Tuning a helical minibinder against magnesium chelatase

This site on magnesium chelatase from Cyanophyceae poses a mixed chemical problem. Methionines, leucines and aromatic rings lie alongside arginines and polar loops, so a binder must cover greasy surface while accommodating groups that prefer water. Every structure here is modelled, and every effect on binding is a prediction rather than a measurement.

The target sequence is: MDNWIYEDTNETFIKDEEMQKRLMNLNPHSFRKIVSTLLEMNGRGYWETSEENLDRLRELYQEVENRIEGIE

The starting binder, 77 residues long, is: PSRAEQEEIGKIRLEAMVDIAELKDKAEEEGAGPEELEEVQKEVRRKLKRAERRLAAVQGDPEMARIQVRELANALQ

Here is the predicted structure of the unmutated complex.
């Protein structure tokens, strides 16, 4: 069936292309809040994830910060 | 918690936050008045309750689920 990379999907929930498009289409401040919330909850120990997912979340945070700076 | 549980937790949170953000963005885009905004808030509460149930089921920890949902709600104010 699919998945070939299924046990790796815990790092790939961010790589879901449809979800990424939904995130990118949000108000940039909403996008930033969502990503920062995920990073903060990981830092507080409310959930654990792979370093690959954390790296992706950090990339998304930088991307949305760049978008917000471009607006301002 | 197992890796599968951690992934599901992350998915539940992401889906809930995006669902709610889209509801709020759409209401703003359509110029929702007070009555429409109240309907949006009811839908938001419904999304948060669903997320709480899903998190509690995955984690087996209803108190943690309530904390996580409260943080989701606060993050999206």
């Amino acid at each position: 069936m699919d998945n070939w990379i299924y046990e790796d999907t815990n790092e790939t929930f961010i790589k879901d292309e449809e979800m990424q498009k939904r995130l990118m289409n949000l108000n940039p401040h909403s996008f930033r809040k969502i990503v920062s919330t995920l990073l903060e909850m990981n830092g507080r120990g409310y959930w654990e994830t792979s370093e690959e997912n954390l790296d992706r979340l950090r990339e998304l945070y930088q991307e949305v910060e760049n978008r917000i700076e471009g607006i301002e | 918690p197992s890796r599968a549980e951690q992934e599901e937790i992350g998915k539940i949170r992401l889906e809930a936050m995006v669902d709610i953000a889209e509801l709020k963005d759409k209401a703003e885009e359509e110029g929702a008045g007070p009555e429409e905004l109240e309907e949006v808030q009811k839908e938001v509460r419904r999304k948060l309750k669903r997320a709480e149930r899903r998190l509690a089921a995955v984690q087996g920890d209803p108190e943690m689920a309530r904390i996580q949902v409260r943080e989701l709600a606060n993050a999206l104010q």

The binder meets the target through helices 1 and 3. Each trial edits the template, meaning the best binder so far, and is judged against it.

The first trial makes R13W in helix 1, and the predicted change in binding is a large increase. Both arginine and tryptophan rest against target M41, and binder R3 gains a contact with target T49. An uncharged side chain plausibly suits the methionine's nonpolar surroundings better. The edit enters the template.

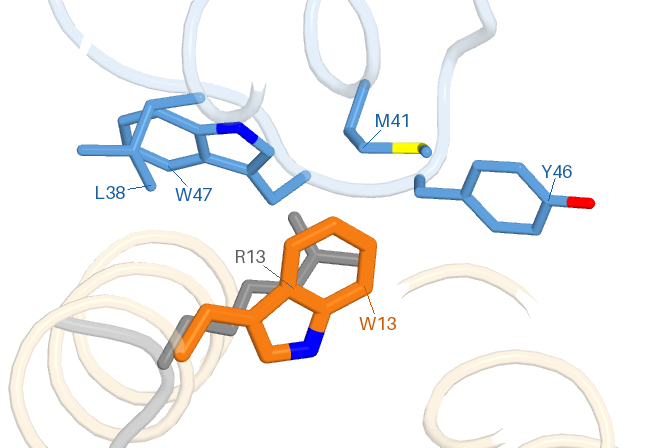
R13W is shown with the old side chain in gray, the new one in orange, and target L38, M41, Y46 and W47 in blue. Throughout, dashed lines are the polar contacts of just the one model drawn; the text follows the consensus of the predictions, so the two can differ.

Introduced together into helix 1, G10K and L14Y are a large setback for predicted binding. Lysine presses on target W47, which glycine only grazed. Tyrosine keeps target M19 and reaches I14, but gives up leucine's contacts with target F13, L23 and L38. Binder R3, E7 and I9 also lose contacts. Added bulk may unseat the helix, though neither edit can be blamed alone. Both are dropped.

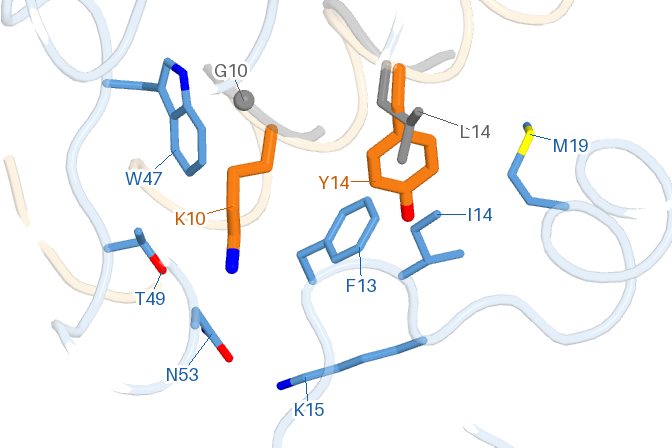
G10K and L14Y appear with target residues including F13, I14, M19 and W47.

For the variant with E71D and Q77R, binding is expected to stay about the same. On helix 3, the shorter aspartate keeps the salt bridge to target R44 and adds a hydrogen bond to target Y46, while leaving target M41. The binder's last residue only brushes target K33 in either form. The template stands.

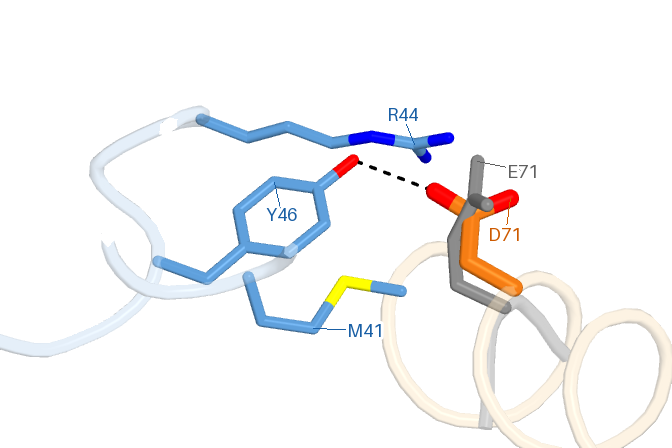
E71D is drawn beside target M41, R44 and Y46.

Relative to the template, R3Y leaves the modelled association essentially unaltered. Near the start of helix 1, either side chain lies against target T49, suggesting that this contact needs no charge. The binder keeps R3.

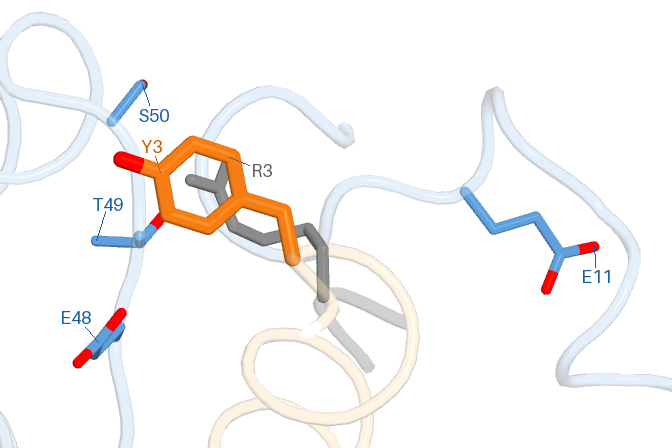
R3Y is shown near target E11, E48, T49 and S50.

Carrying L72I in helix 3, the binder improves in predicted binding. Neither isomer touches the target steadily in this comparison, and binder E71 loses its packing against target Y46, so the contacts do not explain the gain. The edit is carried forward.

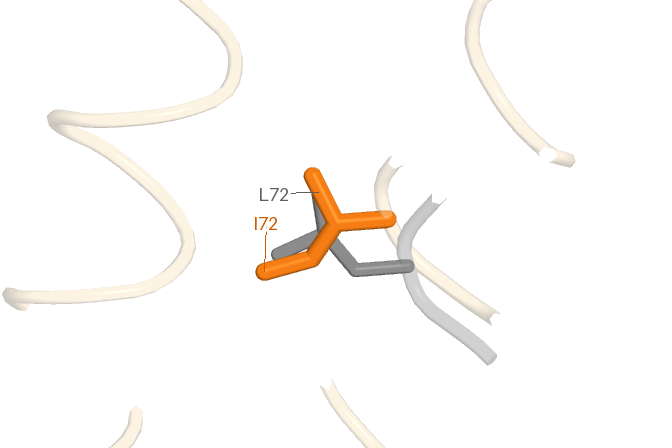
L72I is shown with no target residue close enough to draw.

The variant with K11E and Q68F is predicted to bind far less avidly than the template. On helix 3, phenylalanine keeps target Y46 and adds target M41. On helix 1, glutamate nearly loses target F13, against which lysine could lay its long carbon chain. Binder E7 also lets go of target T49, and binder L14 of target L38. These losses may outweigh the new ring contact, and neither edit is kept.

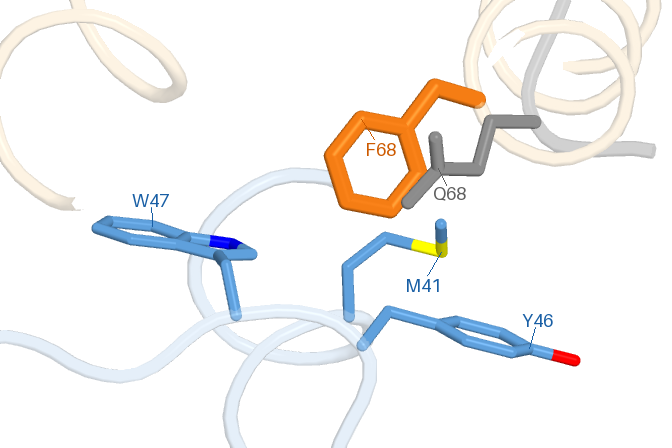
Q68F appears with target M41, Y46 and W47.

For L14V with V18W, the computed change in binding is a large decrease. In the template, these helix 1 residues together cover target F13, M19, R22, L23 and L38. The variant cannot be placed reliably on the target, so its contacts are unknown. Shrinking one side chain while enlarging its neighbour may spoil a close fit. The pair is discarded.

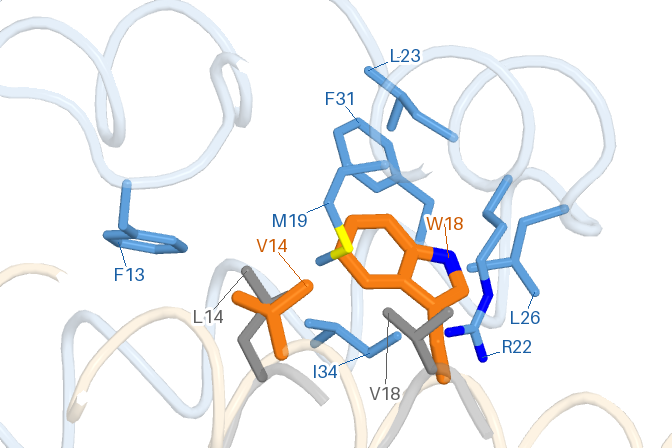
L14V and V18W are drawn with target residues including F13, M19, R22 and L23.

Introduced into helix 1, K11A and E22K are a setback for predicted binding. Alanine scarcely reaches target F13, and binder Q6 loses target W47. The new lysine forfeits glutamate's salt bridge to target R22 and most of its contact with target L26. Lost packing and reversed charge could each contribute. The template is retained.

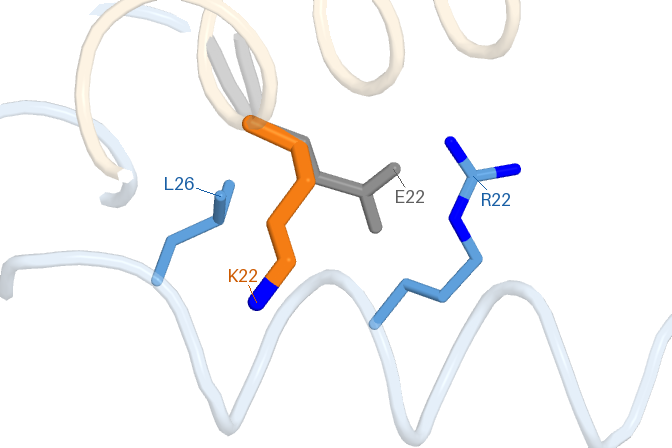
E22K is shown beside target R22 and L26.

For the M64A variant, modelled binding persists about unchanged. Methionine on helix 3 leans on target Y46, whereas alanine makes no lasting contact, so that interaction appears dispensable. The edit is not adopted in this trial.

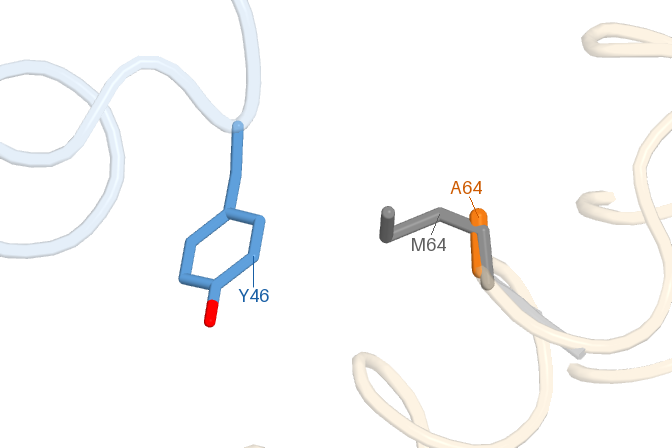
M64A is drawn with target Y46.

Relative to the template, M17E weakens the predicted association. From helix 1, methionine spans target I34, T37 and L38. Glutamate loses the last of these and brings a carboxylate to a largely nonpolar patch, where shedding its water is probably costly. Methionine stays.

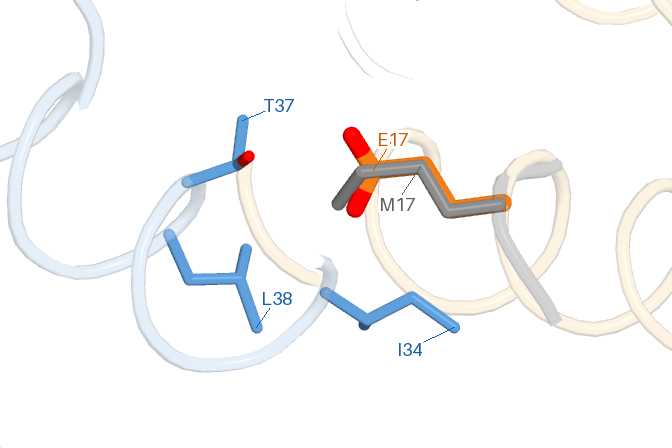
M17E appears with target I34, T37 and L38.

Carrying M17I, the binder is greatly impaired in computed binding. Of methionine's partners, isoleucine retains only target I34, and binder E7, I9 and L14 lose packing too. Being hydrophobic is evidently not enough. Together with the glutamate result, this suggests a need for a long, flexible, uncharged chain, with branching near the backbone especially awkward. The edit is dropped.

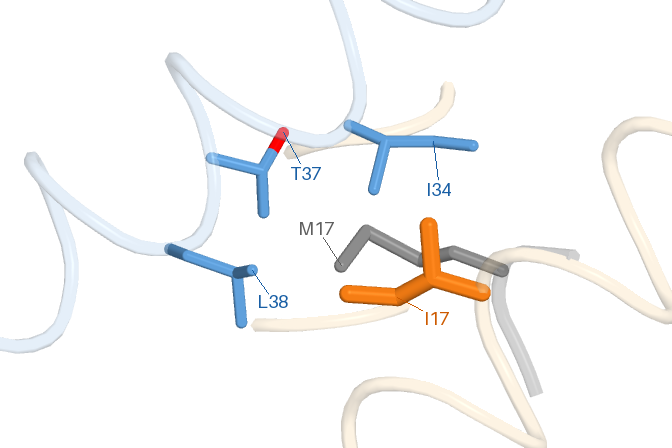
M17I appears with target I34, T37 and L38.

The variant with W13Q and D19E, both in helix 1, is expected to bind more avidly than the template. Glutamine keeps target M41 but not the contact that tryptophan makes here with target T37, and glutamate loses aspartate's salt bridge to target R22. Binder L14 leaves target L23, while binder I67 gains packing on target Y46 and binder Q68 a hydrogen bond to its backbone. The pair may let helix 3 settle more closely, and both edits join the template.

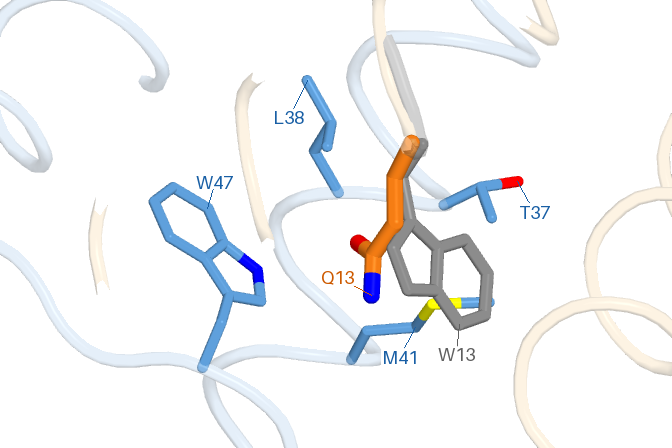
W13Q is shown with target T37, L38, M41 and W47.

For the reversal E19D, the predicted change in binding is negligible. The salt bridge to target R22 returns, and binder R3 loses target T49. That bridge seems to be worth little, which points to W13Q as the source of the preceding gain. The template keeps E19.

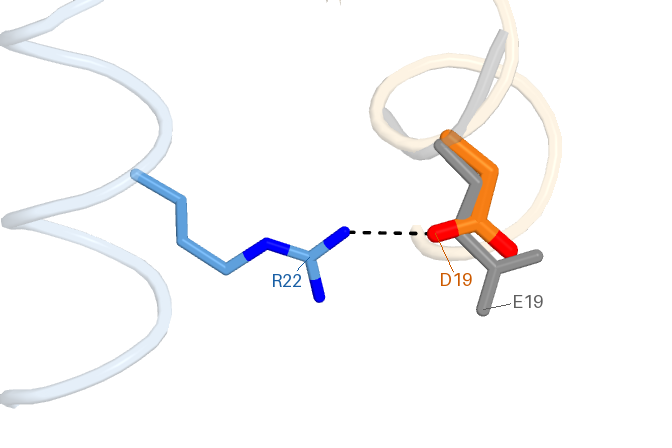
E19D is drawn beside target R22.

Introduced together, Q13L and M64A are an improvement for predicted binding. Leucine extends glutamine's contact with target M41 to target L38 and W47, while alanine again gives up target Y46. Nearby, binder E7 switches a hydrogen bond from target T49 to N53. Since M64A alone is neutral on an earlier template, leucine is the likelier contributor, perhaps filling this hydrophobic hollow without tryptophan's bulk or glutamine's polarity. Both edits are kept.

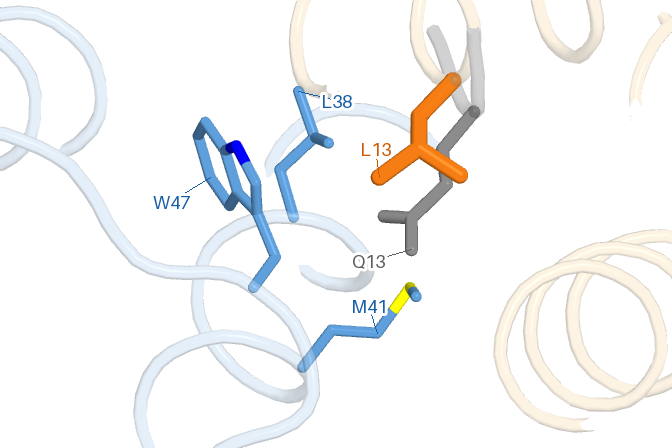
Q13L is shown among target L38, M41 and W47.

For the variant with E22D and E71R, modelled binding deteriorates sharply. Aspartate keeps the negative charge but apparently lacks the reach, losing the salt bridge to target R22 and only skimming target L26. Arginine still lies against target M41 and Y46, and hydrogen bonds to the latter, but puts a positive charge beside target R44 where there was a salt bridge. The costs cannot be separated, and both edits are dropped.

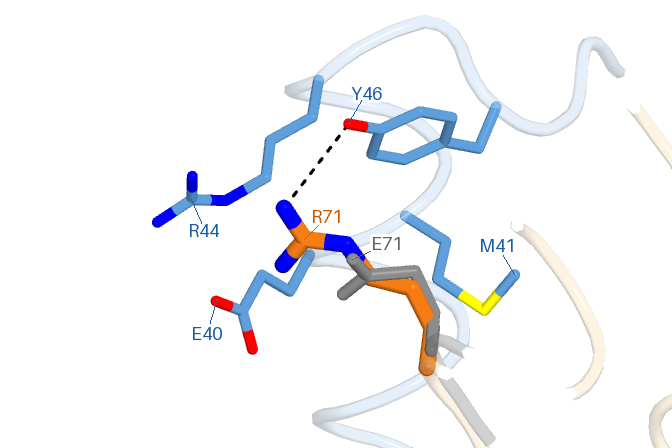
E71R appears with target E40, M41, R44 and Y46.

Relative to the template, E7Y in helix 1 weakens the computed association. Glutamate hydrogen bonds to target N53 and the backbone of target F13. Tyrosine lies against target T12, F13 and K15 but makes neither bond, and the packing of binder K11, L14 and E22 is disturbed. The ring's added contact seems not to repay those losses, so glutamate stays.

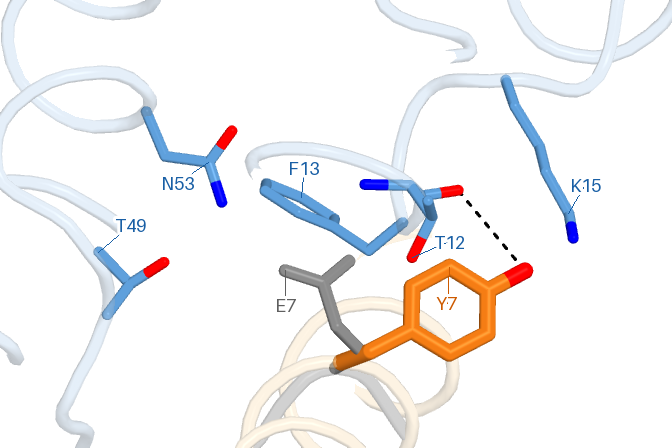
E7Y is drawn with target T12, F13, K15, T49 and N53.

The best design overall carries R13L, D19E, M64A and L72I. It is predicted to bind far better than the starting binder, and its interface is modelled with confidence.

Its sequence is: PSRAEQEEIGKILLEAMVEIAELKDKAEEEGAGPEELEEVQKEVRRKLKRAERRLAAVQGDPEAARIQVREIANALQ

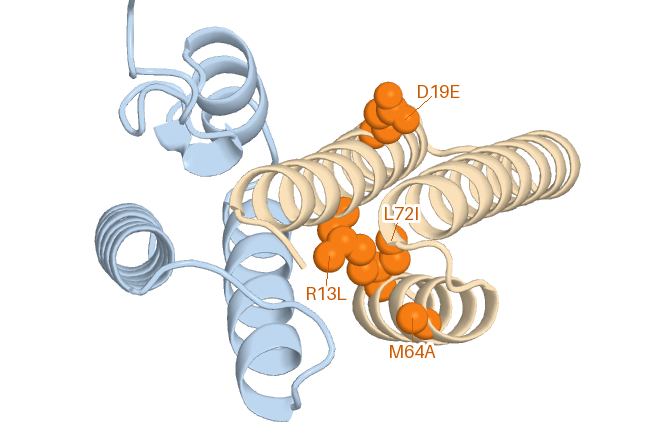
The whole final complex has the target in pale blue, the binder in pale orange, and side chains that differ from the start as orange spheres.

The predictions favor a closely fitted nonpolar face on binder helix 1. Position 13 does best with leucine against target L38, M41 and W47, and position 17 prefers methionine to glutamate or isoleucine across target I34, T37 and L38. Binder G10, K11, L14 and V18 are best left alone, although that evidence comes from paired edits. On helix 3, isoleucine is favored at position 72, where it touches target M41 in the final model, while binder positions 3, 19, 64 and 77 tolerate the changes tried.

Around that face, the predictions favor acidic binder residues: E7 for its hydrogen bonds and, judging from paired edits, E22 facing target R22 and either acid at position 71 facing target R44. They disfavor positive charges opposite those arginines, charge within the nonpolar patch, and side chains whose bulk or branching disturbs the packing along helix 1.